# Tuning a minibinder against an actinomycete Regulation of enolase protein 1

The starting design is a 64-residue, three-helix minibinder. Its target is Regulation of enolase protein 1 from Actinomycetes, or possibly one domain of it, a member of the concanavalin A-like superfamily.

Target sequence: MISGEWLNPPPAAVEDGGALLVTAAKGSDFWRTTSYGYDRDGGHALLAPLGPEAAIEVSFVADYDRQFDQAGLLVRLDEETWIKAGVEYCDGELQLGAVVTRTVSDWSSAPVPWHGREVTLRASRSGDAVTIRARAGDDPWQMIRLAPFPPGVAATAGPYCCAPEREGLTVRFTGVATGPPDEALHP

Starting binder: MSEKEELLEAMYEYARNGMGFSEEEADEIMRLVRESAAKSDNQSPVSLHNRFMYAALKVARARS

A model of the two together, with the target as the first chain:
């Protein structure tokens, strides 16, 4: 069972056979301002504790076919310190990436041919960093981001989704698992 | 000047002064933003922000 506490409860969240089907609200997003004052802490995330030496994996299939539809995982300390990582749709392409926020957001992104595939994001928190890895299906893991994150403090993590442009984005979260952090930076 | 145009001007300034794009690159970013926004009824700040970030990414990638 996928459980936690909602940051910004979505319009719909329905259990289906151990999966969680989430519908995102139009205009939902996570981003912290640059020089033009854009701050959004209105994405949907189902958060549970993530210890300072722990990892979380989130698996999902999303019907992202409109601009900026996105799904993945969020690691969050507070509204100014968080990481969202996952897949986002733009102009027919899927982009795998992460937004790392420490007061302001920093973004990395690369295209992936993952339409229709089940995606798994893994965030491994250890010491003063979070390592983000991703894969589709049973493909090998790709490390997509190494990010600083405050050591030794309480934090939360879990599945997230946003629909900045449209109504009706539905994401099927098929699994959430926690465990010990990665033993090595590179597998 | 409208709220939308004020936001677009601030995005241009950020591309130039925060992200370090040249005048030509920032002009192309804003052309792409306006082009993509013209295809949509959604002119909200959340939509324009996302169009700006993807336009900047596209122009950055074209630098080779």
């Amino acid at each position: 069972m996928i459980s936690g506490e909602w940051l910004n409860p979505p319009p719909a969240a329905v259990e289906d056979g151990g999966a969680l089907l989430v519908t995102a609200a139009k205009g939902s997003d996570f981003w912290r301002t640059t020089s033009y004052g854009y701050d959004r802490d209105g994405g949907h995330a189902l958060l549970a504790p993530l210890g300072p030496e722990a990892a979380i994996e989130v698996s999902f299939v999303a019907d992202y076919d409109r601009q900026f539809d996105q799904a993945g995982l969020l690691v969050r300390l507070d509204e100014e310190t968080w990481i969202k990582a996952g897949v986002e749709y733009c102009d027919g392409e899927l982009q795998l990436g992460a937004v790392v926020t420490r007061t302001v957001s920093d973004w990395s992104s690369a295209p992936v041919p993952w339409h229709g595939r089940e995606v798994t994001l893994r965030a491994s928190r250890s010491g003063d960093a979070v390592t983000i890895r991703a894969r589709a299906g049973d493909d090998p893991w790709q490390m997509i981001r190494l990010a600083p994150f405050p050591p030794g403090v309480a934090a939360t993590a879990g599945p997230y989704c946003c629909a900045p442009e449209r109504e009706g984005l539905t994401v099927r979260f098929t699994g959430v698992a926690t465990g010990p952090p990665d033993e090595a930076l590179h597998p | 000047m409208s709220e939308k145009e004020e936001l677009l001007e601030a995005m241009y300034e950020y591309a130039r002064n925060g992200m370090g794009f040249s005048e030509e690159e920032a002009d192309e970013i804003m052309r792409l933003v306006r082009e993509s926004a013209a295809k949509s009824d959604n002119q909200s700040p959340v939509s324009l922000h996302n169009r700006f970030m993807y336009a900047a990414l596209k122009v950055a990638r074209a630098r080779s």

Binder helix 3 lies across the target's strands, meeting the aromatic side chains W31, Y38, F68 and W107 and the polar E88 and Q95. Binder helix 1 gathers L7, A10, M11 and Y14 around Y36 in a target loop. On another target loop, E165 makes polar contacts with binder residues S40, N42, S47 and R51.

All structures and binding outcomes here are predictions, with no measurements behind them. Each step mutates the parent sequence, meaning the best design so far, and is compared with it.

## Step 1: H49F, N50L and R51H

In helix 3, H49 hydrogen-bonds to target Y36, N50 hydrogen-bonds to target D29, and R51 forms a salt bridge with target E165. Mutating all three gives a much poorer predicted binder, with no reliable placement on the target. Phenylalanine and leucine cannot supply the old hydrogen bonds, a plausible cause, although the mutations are not tested separately.

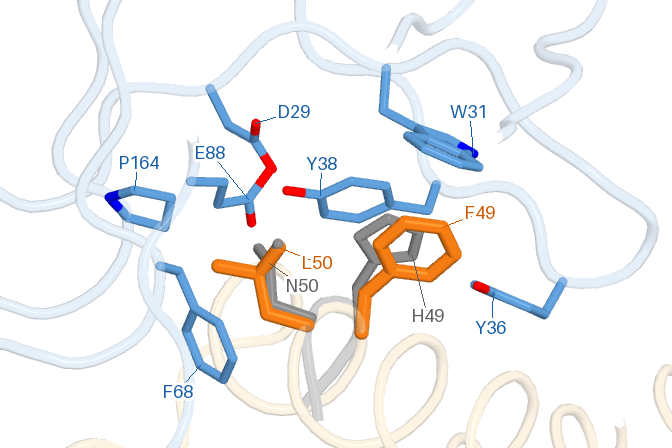
N50L and H49F overlaid on the parent's pose near target D29, Y36 and F68, with old side chains gray, new ones orange and target residues blue. Dashes in these pictures mark polar contacts in a single prediction; the text counts only contacts that most of the models share.

## Step 2: F52Y

F52, in helix 3, rests against target Y36, and tyrosine adds just a hydroxyl to its ring. The variant is a far poorer predicted binder. Its pose is uncertain, so contacts offer no explanation, but the hydroxyl may lack room or a polar partner.

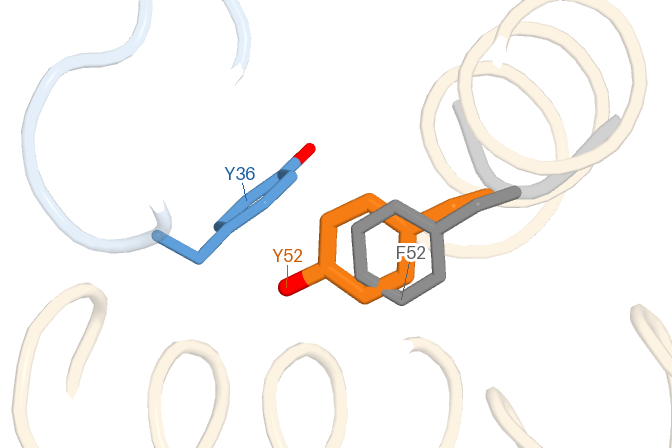
F52Y beside target Y36.

## Step 3: S40K, H49F and N50V

S40 in helix 2 hydrogen-bonds to target E165, as H49 and N50 do to target Y36 and D29. Together these mutations make a much poorer predicted binder, and no dependable complex emerges. As in step 1, positions 49 and 50 both become nonpolar, which suggests their polar groups matter, though S40K could also contribute.

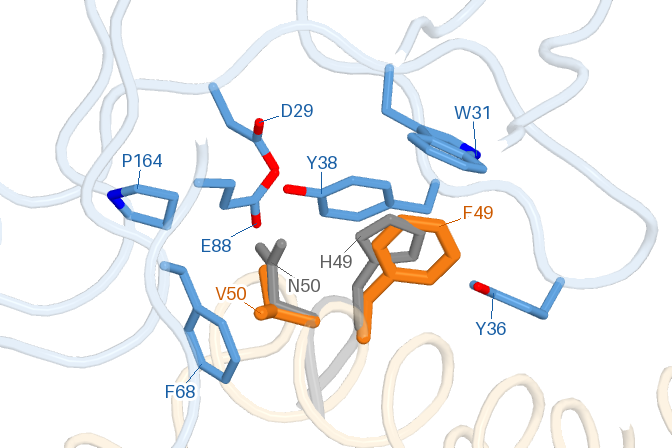
H49F and N50V superimposed on the parent's pose, with target D29, W31, Y36 and F68.

## Step 4: N42Y

N42, in the loop before helix 3, touches target E165 and hydrogen-bonds to its backbone. With tyrosine here, the design is a far poorer predicted binder. Its position on the target is unresolved, but a bulky ring probably cannot reproduce the short amide's approach to the backbone.

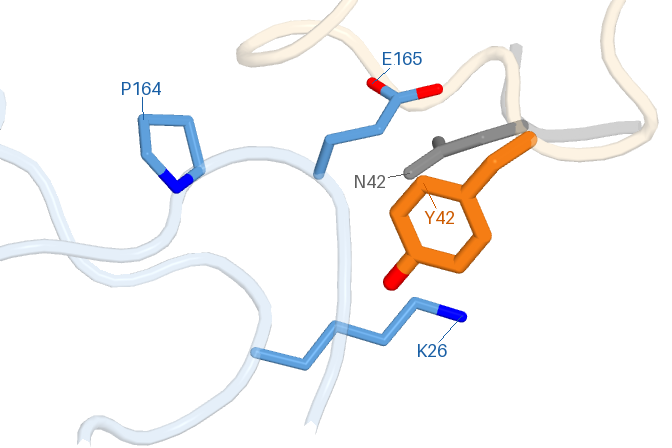
N42Y laid onto the parent's pose near target K26, P164 and E165.

## Step 5: R61Q

Near the end of helix 3, R61 hydrogen-bonds to target Q95 and the backbone of target S109. Glutamine yields a much poorer predicted binder, without a trustworthy pose. The shorter, neutral side chain may be unable to span both partners. The starting design remains the parent sequence.

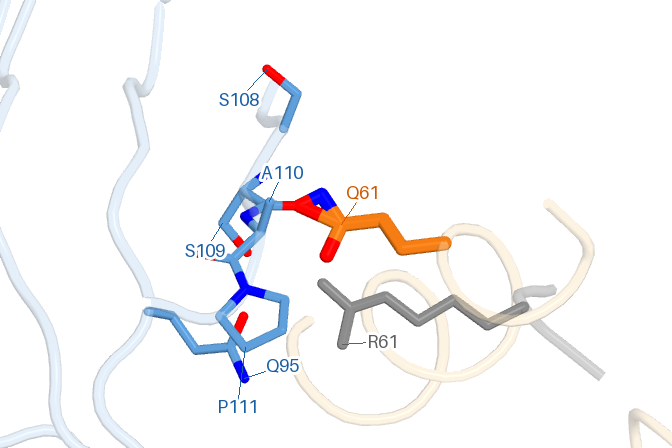
R61Q with target Q95, S109 and neighboring residues.

## Step 6: G18D and Y54W

G18 in helix 1 has no lasting target contact. Y54 in helix 3 sits among target F68, E88, C90, Q95 and W107, hydrogen-bonding to E88. The double mutant is a better predicted binder, and both mutations enter the parent sequence.

W54 keeps the same neighbors and the hydrogen bond, while D18 only grazes target S35. Binder Y14 gains contact with target T33, and binder V46 loses target D29 and Y38. The larger indole may fill the site more fully, or replacing glycine may steady helix 1; this step cannot separate the two.

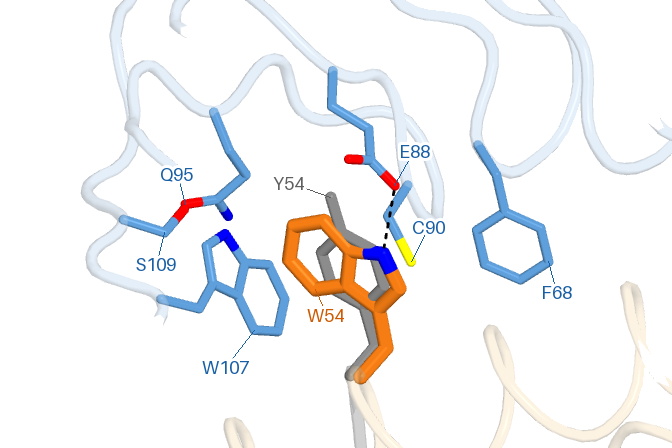
Y54W among target F68, E88, C90, Q95 and W107.

## Step 7: M53R

M53 in helix 3 lies against target W31 and W107. Arginine makes the design a better predicted binder and is carried forward.

R53 retains both tryptophan contacts and adds a salt bridge to target E88. This likely explains the gain, since arginine can lie along aromatic rings while delivering a charge to a nearby acid. Elsewhere, binder V46 regains target Y38, binder R61 gains a hydrogen bond to target S109, and binder A10 eases away from target Y36.

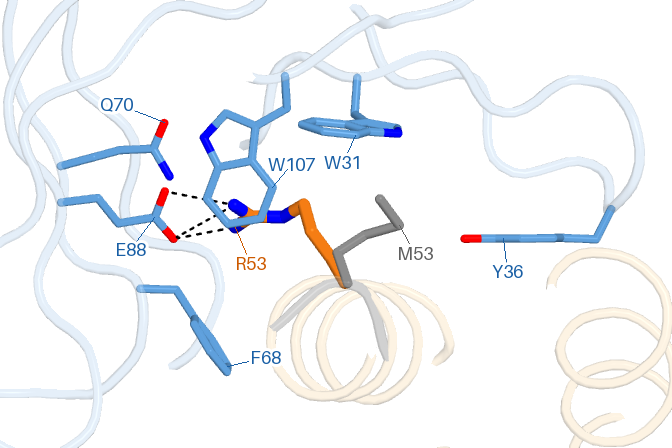
M53R with target W31, E88 and W107.

## Step 8: A10Q and Y14R

In helix 1, A10 now only brushes target Y36, whereas Y14 covers target T33, S35 and Y36. The result is a far poorer predicted binder that cannot be placed with confidence. Losing the aromatic cover over this loop is a reasonable explanation, though the larger residue at position 10 may share the blame.

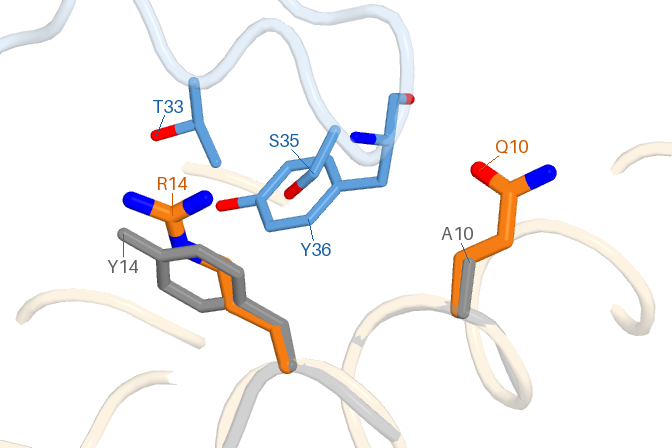
Y14R and A10Q overlaid on the parent's pose beside target T33, S35 and Y36.

## Step 9: L32K, Q43N and R51H

Neither L32 in helix 2 nor Q43 in the following loop has a steady target partner. R51 leans on target F68 and pairs with target E165. This combination is a better predicted binder, so the parent sequence takes all three mutations.

H51 still meets target F68 and replaces the salt bridge with a hydrogen bond, while K32 and N43 stay out of the interface. Binder W54 switches its hydrogen bond from target E88 to D91, binder A10 returns to target Y36, and binder N42 and V46 lose some packing. No single mutation can be credited, but H51 is acceptable in this setting, which points toward positions 49 and 50 as the trouble in step 1.

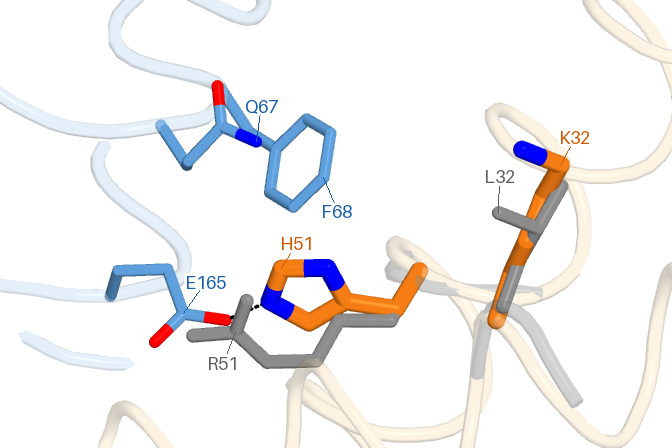
R51H and L32K, shown with target Q67, F68 and E165.

## Step 10: D18N and H49Y

D18 skims target S35, while H49 nestles among target W31, Y36 and Y38 and hydrogen-bonds to Y36. The pair of mutations produces a much poorer predicted binder.

Y49 hydrogen-bonds to target W31 instead and touches target T33 and Y38. Both it and binder F52 lose contact with target Y36, while N18 stays peripheral. The longer ring probably disturbs the arrangement around that tyrosine, and contacts gained at target W107 and S109 do not compensate.

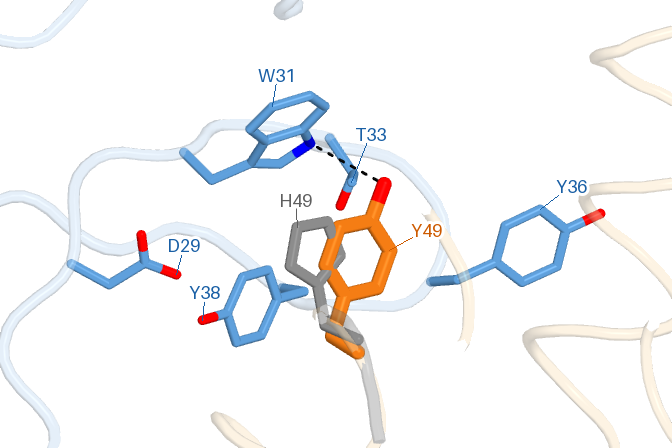
H49Y among target W31, T33, Y36 and Y38.

## Step 11: M11R, E23K and N42D

M11 in helix 1 presses on target Y36, E23 in helix 2 has no regular target contact, and N42 hydrogen-bonds to target E165. A far poorer predicted binder results.

R11 still reaches target Y36, but binder L7 and A10 lose it, and binder Y14 loses target T33. D42 gives up the hydrogen bond and only skirts target K26, P164 and E165. Repulsion between the two acids and looser helix 1 packing may both contribute.

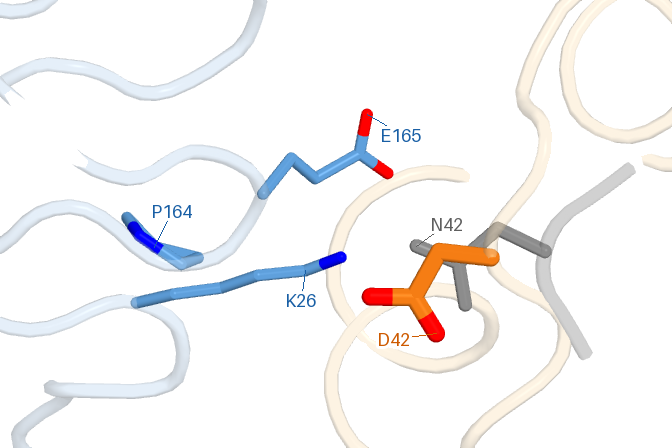
N42D near target K26, P164 and E165.

## Step 12: F52P and K58R

In helix 3, F52 contacts target Y36 and K58 forms a salt bridge with target D91. This variant is a much poorer predicted binder and has no convincing pose. Proline is the likelier culprit, because it removes the ring and interrupts helical hydrogen bonding, whereas arginine preserves the charge.

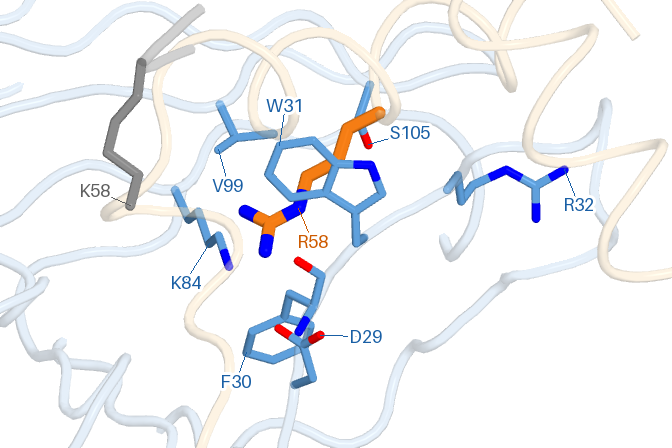
K58R laid onto the parent's pose, with target residues including D29, W31 and K84.

## Step 13: M11I, Y14W and N50W

M11 and Y14 both touch target Y36, and N50 sits against target F68 and P164 while bonding to target D29. Changing them together makes a far poorer predicted binder, whose binding geometry is unclear. Tryptophan may be too large for position 50, although either helix 1 mutation could also hurt.

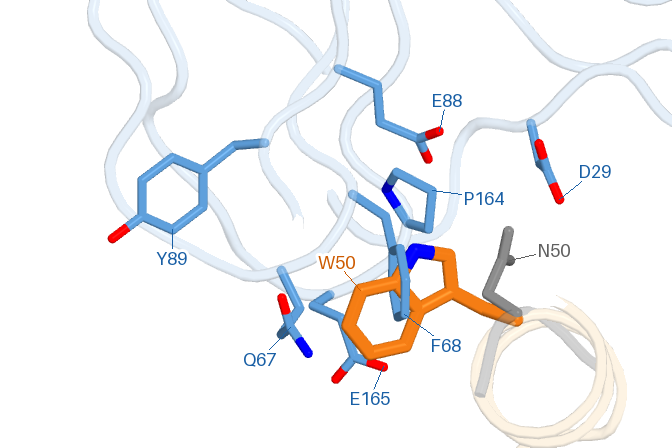
N50W superimposed on the parent's pose near target D29, F68 and P164.

## Step 14: D18Q

D18 makes only glancing contact with target S35. The glutamine variant is about as good a predicted binder as the parent sequence, which keeps D18. Q18 has no persistent target contact, and binder V46 picks up target Y38. A negative charge at this edge position seems unnecessary.

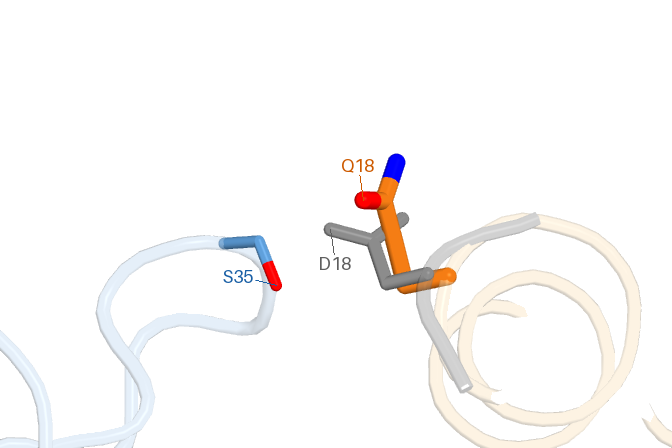
D18Q beside target S35.

## Step 15: M11G

M11 lies against target Y36, and glycine removes its side chain entirely. The design becomes a much poorer predicted binder. G11 hardly reaches target Y36, and binder L7 and F52 lose their hold on it too. Methionine probably supports the whole cluster, and glycine may also loosen the helix.

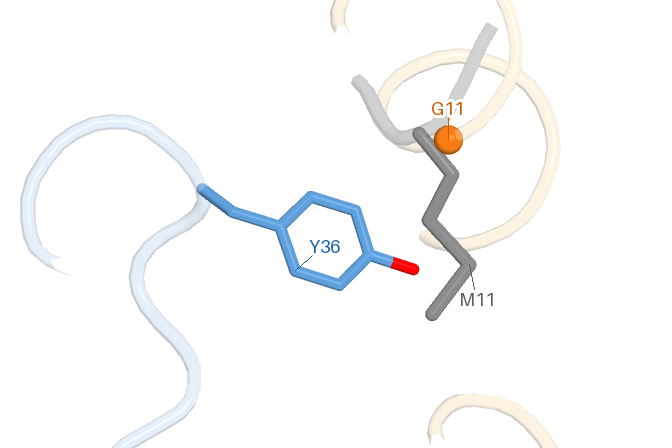
M11G beside target Y36.

## Step 16: A10K

A10 in helix 1 also touches target Y36. Lysine leaves the design a comparable predicted binder and is not adopted. K10 maintains the contact, and binder V46 gains target Y38. The lysine's hydrocarbon stem can presumably stand in for alanine while its charge faces solvent.

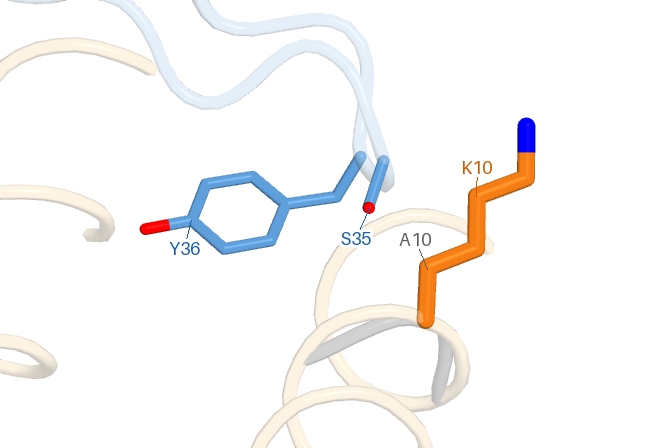
A10K with target S35 and Y36.

## The final design

The best design comes from step 9 and carries G18D, L32K, Q43N, R51H, M53R and Y54W. It is a far better predicted binder than the start, with a confidently modelled interface.

Final binder: MSEKEELLEAMYEYARNDMGFSEEEADEIMRKVRESAAKSDNNSPVSLHNHFRWAALKVARARS

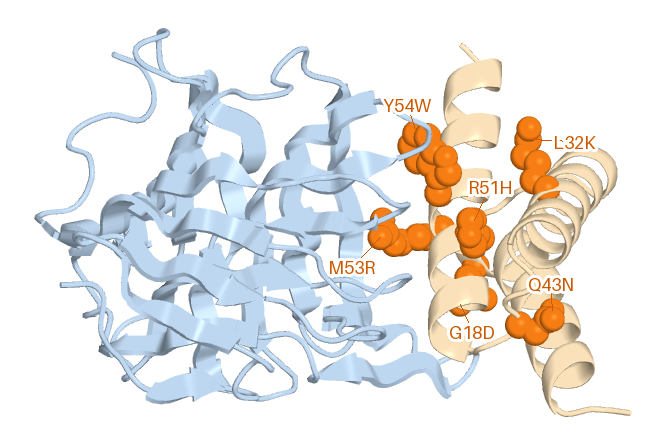
The final complex, with the target pale blue, the binder pale orange and side chains that differ from the start as orange spheres.

## What this target wants from a binder

The predictions favor a helix that combines aromatic packing with polar bonds to the target's acids. The clearest gain is arginine at binder position 53, lying against target W31 and W107 and pairing with target E88. Tryptophan at 54 and histidine at 51 also suit this surface, though each arrives alongside other mutations.

Compact polar side chains appear preferred at binder N42, H49 and N50, which hydrogen-bond to target E165, Y36 and D29, respectively. Farther along, binder K58 pairs with target D91, and position 61 favors arginine over glutamine for reaching target Q95 and S109. Target Y36 is best kept enclosed by the nonpolar and aromatic side chains of binder L7, M11, Y14 and F52, while positions 10 and 18 allow some variation.

The predictions argue against tyrosine at binder positions 42 or 52 and glycine at 11. With less certainty, because the mutations come in groups, they also discourage an acid at 42, bulky or nonpolar replacements at 49 and 50, and proline within helix 3.